# Substitutions in a nanobody modelled against Cofilin-1-B

Cofilin-1-B belongs to the cofilin family of proteins, which bind and sever actin filaments.

Target sequence: MASGVMVSDDVVKVFNDMKVRHQLSPEEAKKRKKAVIFCLSDDKKTIILEPGKEILQGDVGCNVEDPYKTFVKMLPRNDCRYALYDALYETKETKKEDLVFVFWAPEEASLKSKMIYASSKDAIRKRFTGIKHEWQTNTYDDINDPCNLADKLGGNTVVSLEGKSLRS

The site on the target included a helix bearing D9, D10, K13 and D17, strand residues I48, L49, E54 and L56, a lysine-rich stretch around K31, and a helical turn at G58 and D59.

Starting nanobody: QLQLVESGGGLVQAGGSLRLSCTASGRLSAMGWFRQGPGKEREFVALIYEYEGRTYYADSVKGRFTISRDNAKNTLYLQMNSLKSEDTAVYYCAATDYVSVSVRSYDYWGKGTRVTVSS

Computed backbone of the complex, before any changes:
């Protein structure tokens, strides 16, 4: 049963821009998002971008040294969010880059918030055509551990995340 | 190249109002206002998106400032009410083909218009 919540066309545009993988100019590549957070509008009728809750690819290695840790810090303790994270990882065989759709539903969020976001998830998910990875997570202990993200991406075949080795 | 020309800046007393205008030679996916106060980095104020006309505001101006656009004239407005001394800054009109609040995403900038709020 759909919640009736709409998805802003801007959210869909951001997703489509993030999934572009073909050759980009250096200028275009810097403006592509590394991470972005979405929330409900004040009237609870529309899923929108949360202003200021973004990391650009051009920020990584400049003013953002650890993009995953920075992304996790943007998630609120007491409210739900949706997000897209563009994970750069390696397996034993190859380098990969994939979008992960994150549903952040922390234990301290209100029941009303959890219910609205849970019932609206399918509305946003279906607009993200072709996304391969979806991750619902409820605690900072879970999301702070990059090994848990690696498990969603490819399990123990994943040897590095964001250029950092996962194994000794 | 897209040209952006701001106007409407000036001196105003605290609690007063001022309306900024930005005339543009064209339209992009997002247009907005940024400001740079004394000794501060350029910061986001407000923006409006092409697709739905959806607006976003920095928390510091929410409820006091209103962004709007006259599509026929390619003119962007910023209505600033209940002005405070903290609003003193050079205000810049900017445009981008991306959906972002980041200065990095904006390729086209006006030269700015100065707003001074006296107590």
């Amino acid at each position: 049963m759909a919640s009736g919540v709409m998805v802003s066309d801007d959210v869909v545009k951001v997703f489509n821009d993030m999934k572009v993988r073909h050759q980009l100019s250096p200028e275009e590549a810097k403006k592509r998002k590394k991470a972005v957070i979405f929330c409900l509008s004040d009237d609870k009728k529309t899923i929108i971008l949360e202003p200021g809750k973004e990391i650009l690819q051009g920020d990584v290695g400049c003013n953002v040294e650890d993009p995953y840790k920075t992304f996790v810090k943007m998630l609120p303790r007491n409210d739900c969010r949706y997000a897209l994270y563009d994970a750069l990882y390696e397996t034993k065989e190859t380098k990969k880059e994939d979008l992960v759709f994150v549903f952040w539903a922390p234990e301290e969020a209100s029941l009303k918030s959890k219910m609205i976001y849970a019932s609206s998830k399918d509305a946003i998910r279906k607009r993200f055509t072709g996304i391969k990875h979806e991750w619902q997570t409820n605690t900072y202990d879970d999301i702070n551990d990059p090994c848990n993200l690696a498990d969603k991406l490819g399990g123990n075949t994943v040897v590095s995340l964001e250029g950092k080795s996962l194994r000794s | 190249q897209l040209q952006l020309v701001e106007s409407g800046g000036g001196l105003v007393q605290a609690g007063g109002s001022l309306r900024l205008s930005c005339t543009a030679s064209g339209r992009l996916s997002a247009m907005g206002w940024f400001r740079q106060g004394p000794g501060k980095e350029r910061e986001f104020v407000a923006l409006i998106y092409e697709y739905e006309g959806r607006t976003y505001y920095a928390d510091s101006v929410k409820g006091r400032f209103t962004i709007s656009r006259d599509n026929a004239k390619n003119t962007l407005y910023l209505q600033m009410n209940s002005l405070k001394s903290e609003d003193t800054a050079v205000y810049y009109c900017a445009a981008t083909d991306y959906v972002s609040v980041s200065v990095r995403s904006y390729d086209y900038w006006g030269k700015g218009t100065r707003v001074t709020v006296s107590s």

Numbering is sequential along each chain and follows no antibody scheme. None of these nanobodies was made or assayed, and all structures and outcomes were computed. Each variant was built on, and compared with, the best design so far.

## E to N at position 52

Changing E to N at position 52, in CDR2, was predicted to be strongly deleterious. E52 had hydrogen-bonded to target S8 and the backbone of D9, despite the nearby negative charges of D9 and D10. The variant could not be placed reliably on the target, perhaps because the shorter, uncharged asparagine could not keep those bonds.

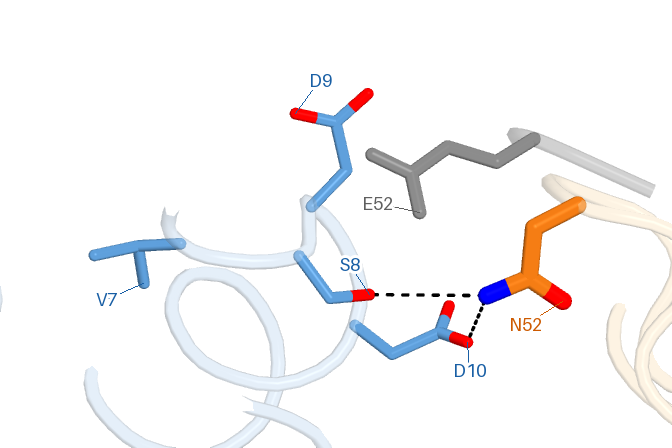
E to N at position 52, with the old side chain gray, the new one orange and target V7, S8, D9 and D10 blue. Each close-up shows one of several predicted models, with close polar atoms joined by dashes; some don't hold up in repeat predictions, and the text doesn't count them.

## Y to F at position 49

The substitution of Y to F at position 49, also in CDR2, was predicted to be neutral and was not kept. Either ring rested against target D10, and binder S102 gained a hydrogen bond to target E54. The tyrosine hydroxyl apparently contributed little.

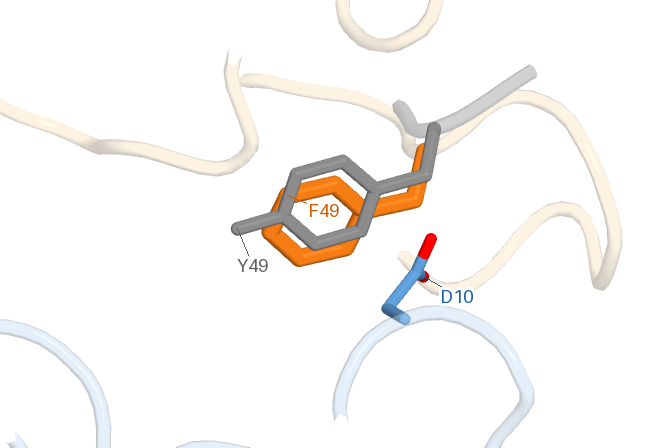
Y to F at position 49, beside target D10.

## S to G at position 100 and D to Q at position 107

Two CDR3 substitutions, S to G at position 100 and D to Q at position 107, were together predicted to be deleterious. The hydrogen bond from S100 to target E54 and the salt bridge from D107 to target K31 both dwindled to glancing contacts. A new bond from the backbone of binder R104 to K31 evidently did not compensate, although neither substitution could be blamed individually.

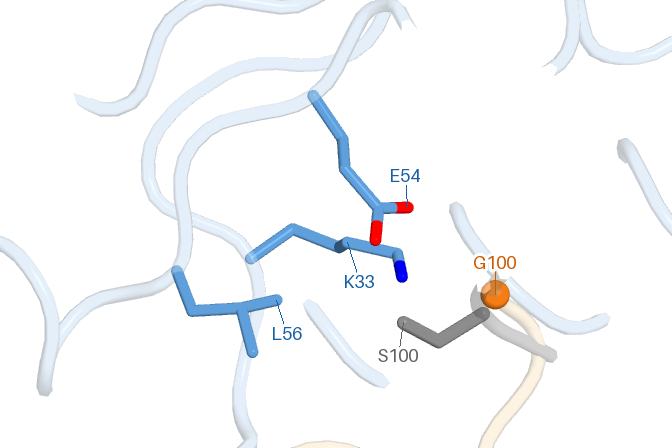
S to G at position 100, with target K33, E54 and L56.

## S to E at position 102

A strongly deleterious effect was predicted for S to E at position 102. The serine had lain against target L56 while its backbone bonded to target E54. No dependable complex emerged with glutamate, plausibly because it brought a larger, negative side chain close to E54.

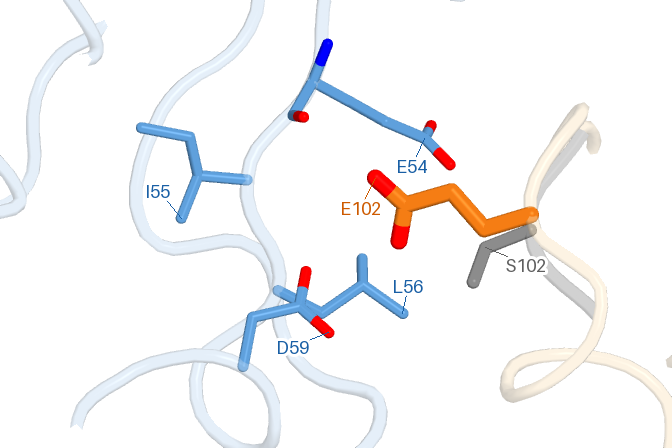
S to E at position 102, overlaid on the earlier pose near target E54, L56 and D59.

## Y to T at position 49

Going from Y to T at position 49 was predicted to be beneficial. Threonine kept the contact with target D10 and added a hydrogen bond, suggesting that a hydroxyl near the backbone suited this carboxylate better than a ring did. Elsewhere, binder Y98 reached target D17, while binder V99 lost touch with target K13 and binder S102 lost its backbone bond to target E54. This became the best design so far.

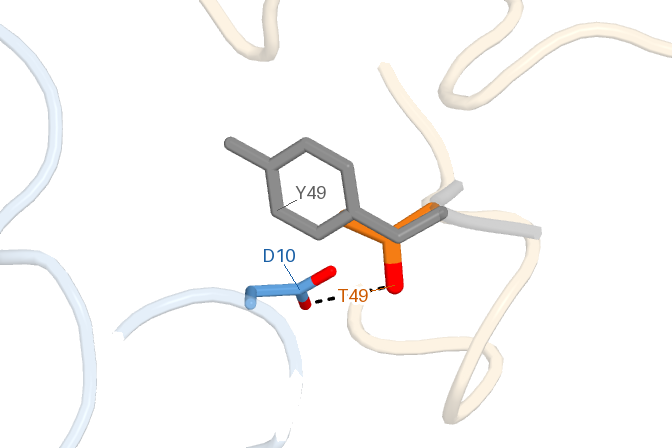
Y to T at position 49, next to target D10.

## V to I at position 99

In CDR3, V to I at position 99 was predicted to be beneficial and was carried forward. Like valine, isoleucine touched target L49 and bonded through its backbone to target K33, but it also reached D10 and K13 on the target helix. Its extra carbon probably filled the space between helix and strand more fully.

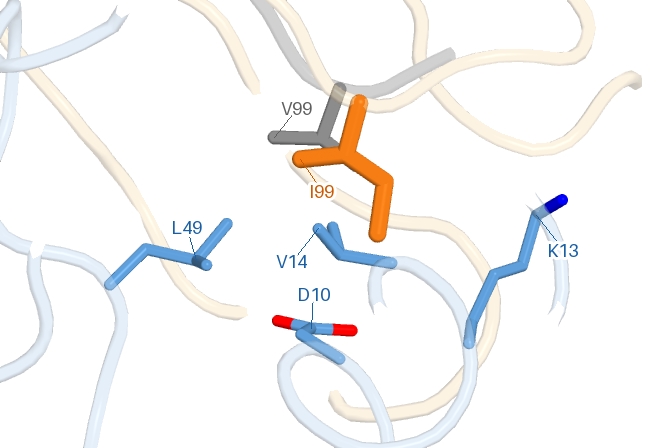
V to I at position 99, among target D10, K13, V14 and L49.

## Y to W at position 56 and V to T at position 101

Pairing Y to W at position 56 with V to T at position 101 was predicted to be deleterious. W56 still lay against target L49 and P51, and T101 kept the contact with target G52 and the backbone bond to E54. Only the contact between binder S102 and target L56 disappeared, leaving the outcome largely unexplained.

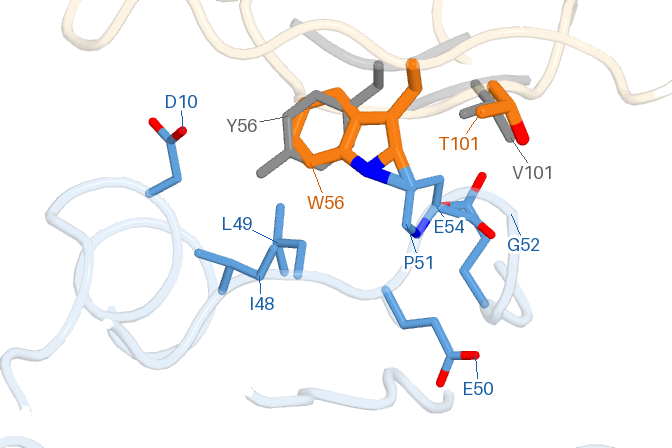
Y to W at position 56 and V to T at position 101, with target L49, P51, G52 and E54.

## R to W at position 104

The variant with R to W at position 104 was predicted to be strongly deleterious. This CDR3 arginine had stretched across target K30, L56 and G58, bonding to the G58 backbone and forming a salt bridge with D59. Tryptophan gave no credible binding arrangement, presumably because a rigid, neutral ring could not reproduce that network.

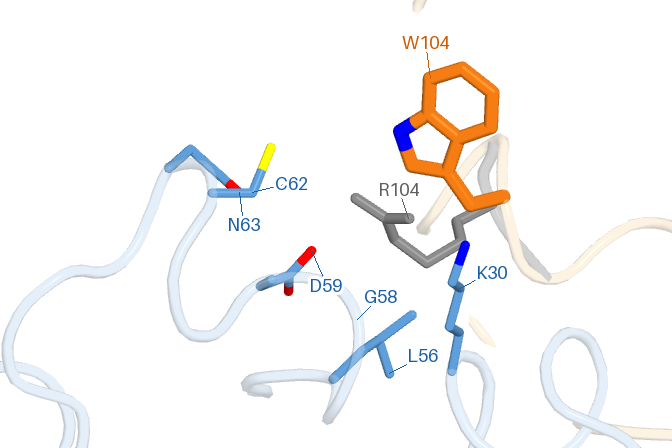
R to W at position 104, superposed on the earlier pose beside target K30, L56, G58 and D59.

## T to Y at position 49

Reverting T to Y at position 49 was predicted to be strongly deleterious. The ring touched target D10 without the hydrogen bond, and binder E52, Y56 and Y98 lost packing against target D9, L49 and D17, respectively. Although binder I99 gained contact with target V14, the bulky tyrosine seemed to loosen the surrounding interface.

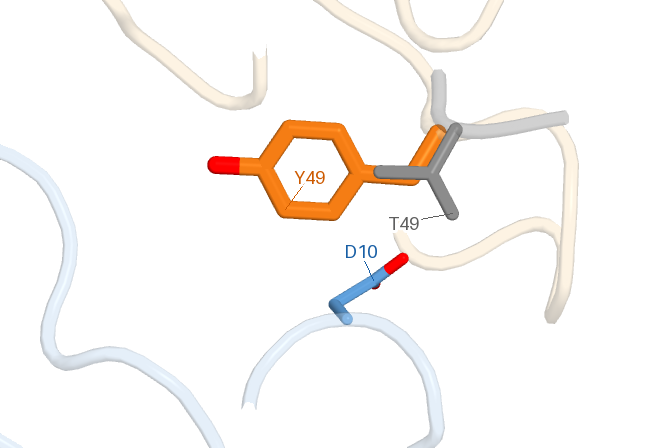
T to Y at position 49, alongside target D10.

## S to M at position 29 and D to P at position 97

Together, S to M at position 29 in CDR1 and D to P at position 97 in CDR3 were predicted to be neutral, and neither was retained. Methionine contacted target K13 as serine had. Proline only grazed K13, losing the backbone hydrogen bond, and binder Y98 parted from target D17. Those contacts may have been dispensable, or the substitutions may have offset each other.

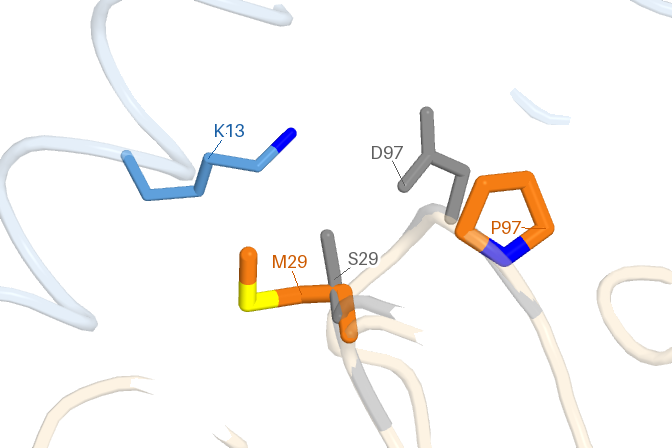
S to M at position 29 and D to P at position 97, around target K13.

## S to Q at position 100

For S to Q at position 100, the predicted effect was strongly deleterious. Serine had hydrogen-bonded to target E54, whereas the glutamine variant had no trustworthy placement. The longer side chain may have lacked room where CDR3 met the target strand.

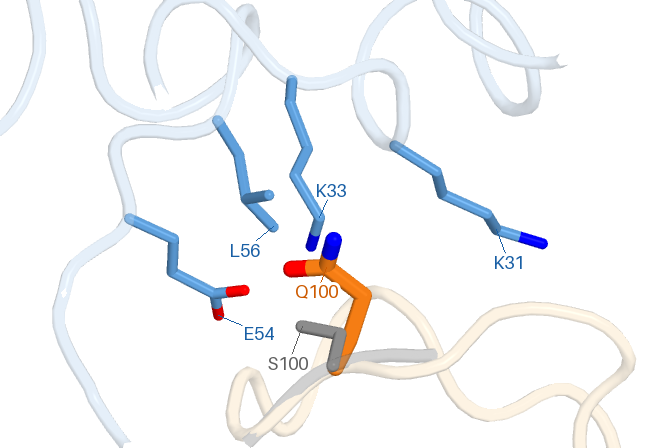
S to Q at position 100, laid over the earlier pose with target K31, K33, E54 and L56.

## Y to S at position 51 and T to S at position 96

Combining Y to S at position 51 with T to S at position 96 was predicted to be beneficial, and both entered the best design so far. Y51 had leaned on target K13, while S51 instead hydrogen-bonded to target D10. Position 96 made no persistent target contact before or after. The new bond offered a plausible explanation, but an effect of S96 on CDR3 shape could not be excluded.

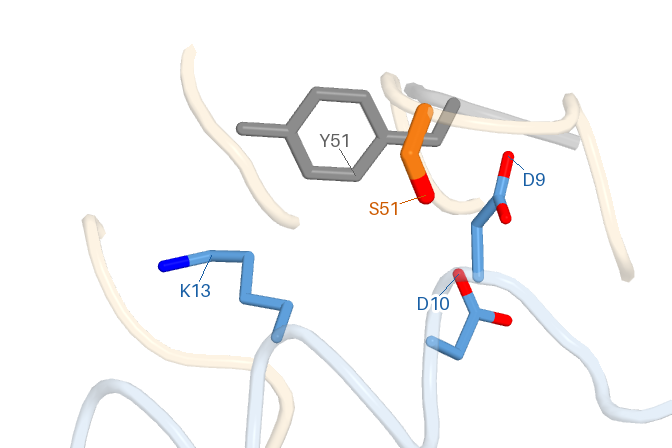
Y to S at position 51, near target D9, D10 and K13.

## T to R at position 49 and E to K at position 52

Introducing T to R at position 49 and E to K at position 52 was predicted to be strongly deleterious. The original residues had bonded to target D10, S8 and the D9 backbone, and no reliable complex was obtained without them. Positive charge might seem suited to this acidic patch, but size and hydrogen-bond geometry probably mattered more.

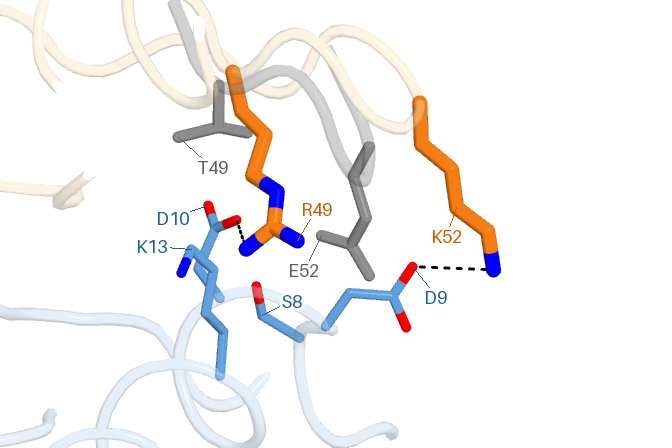
T to R at position 49 and E to K at position 52, with target S8, D9, D10 and K13.

## R to Q at position 54 and S to N at position 100

The pair R to Q at position 54 and S to N at position 100 was predicted to be strongly deleterious. R54 had rested on target I48 and S100 had bonded to target E54, but neither replacement held a lasting contact. The nanobody shifted, and its Y56, D97 and S102 lost interactions with target D10, K13 and L56, respectively. Either substitution could have caused the move.

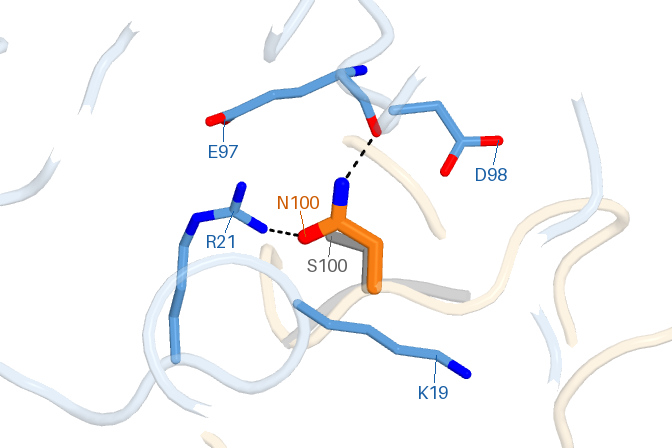
S to N at position 100, with the old binder overlaid on the new pose near target K19, R21, E97 and D98.

## S to P at position 51 and R to I at position 54

A strongly deleterious outcome was predicted for S to P at position 51 with R to I at position 54. The old residues had bonded to target D10 and touched target I48, respectively, and the variant's placement was too uncertain to interpret. Proline lacked the hydroxyl and may have distorted CDR2, though isoleucine could also have contributed.

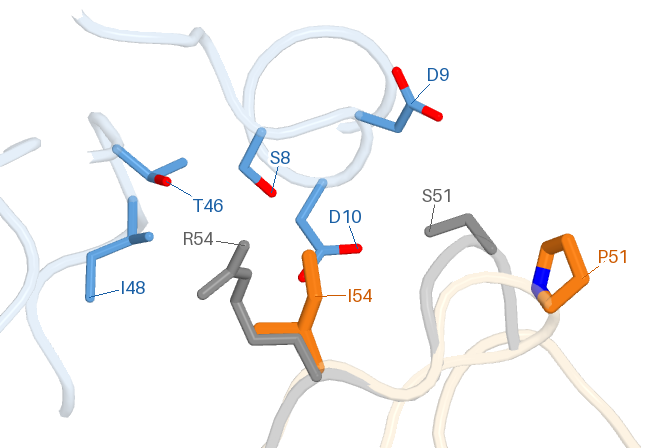
S to P at position 51 and R to I at position 54, set on the earlier pose by target D10, T46 and I48.

## R to E at position 104

Reversing the charge with R to E at position 104 was predicted to be deleterious. Glutamate merely brushed target K31 and lost all of arginine's contacts, including the salt bridge to target D59, which probably repelled it. At target E54, binder S102 gained a hydrogen bond while binder V101 lost its backbone bond.

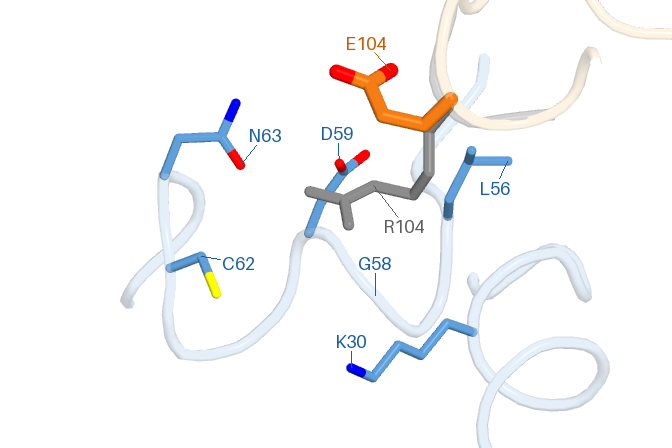
R to E at position 104, with target K30, L56, G58 and D59.

## What the predictions favored

The best design overall carried Y to T at position 49, Y to S at position 51, T to S at position 96 and V to I at position 99. It was predicted to be far better than the start, with a confidently modelled interface.

Final nanobody: QLQLVESGGGLVQAGGSLRLSCTASGRLSAMGWFRQGPGKEREFVALITESEGRTYYADSVKGRFTISRDNAKNTLYLQMNSLKSEDTAVYYCAASDYISVSVRSYDYWGKGTRVTVSS

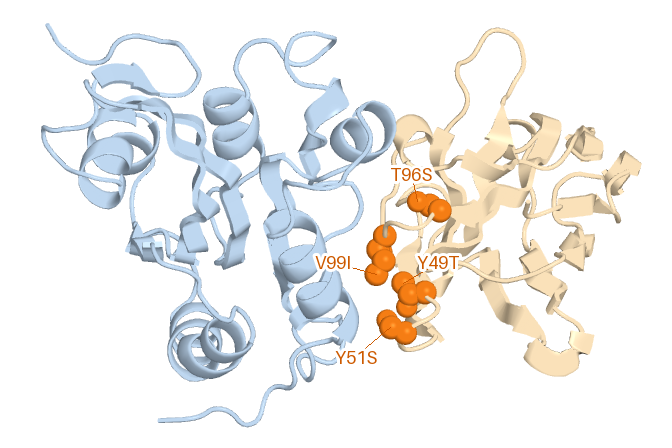
The final complex, with the target pale blue, the binder pale orange and side chains that differ from the start as orange spheres.

In and around CDR2, the predictions favored small hydroxyl side chains at positions 49 and 51, which joined binder Y56 in bonding to target D10. They also favored keeping glutamate at 52 for target S8 and the D9 backbone. Binder R54 lay against target I48, and framework residue K62 paired with target D42.

In CDR3, they favored isoleucine at 99 between target helix and strand, serine at 100 and 102 along target E54, and arginine at 104 for target G58 and D59. Binder Y98 and D107 engaged target K31. The changes to avoid were rings at 49, longer side chains at 100, an acid at 102, loss of E52 or R104, and long basic residues placed in CDR2 merely to complement the target's charge.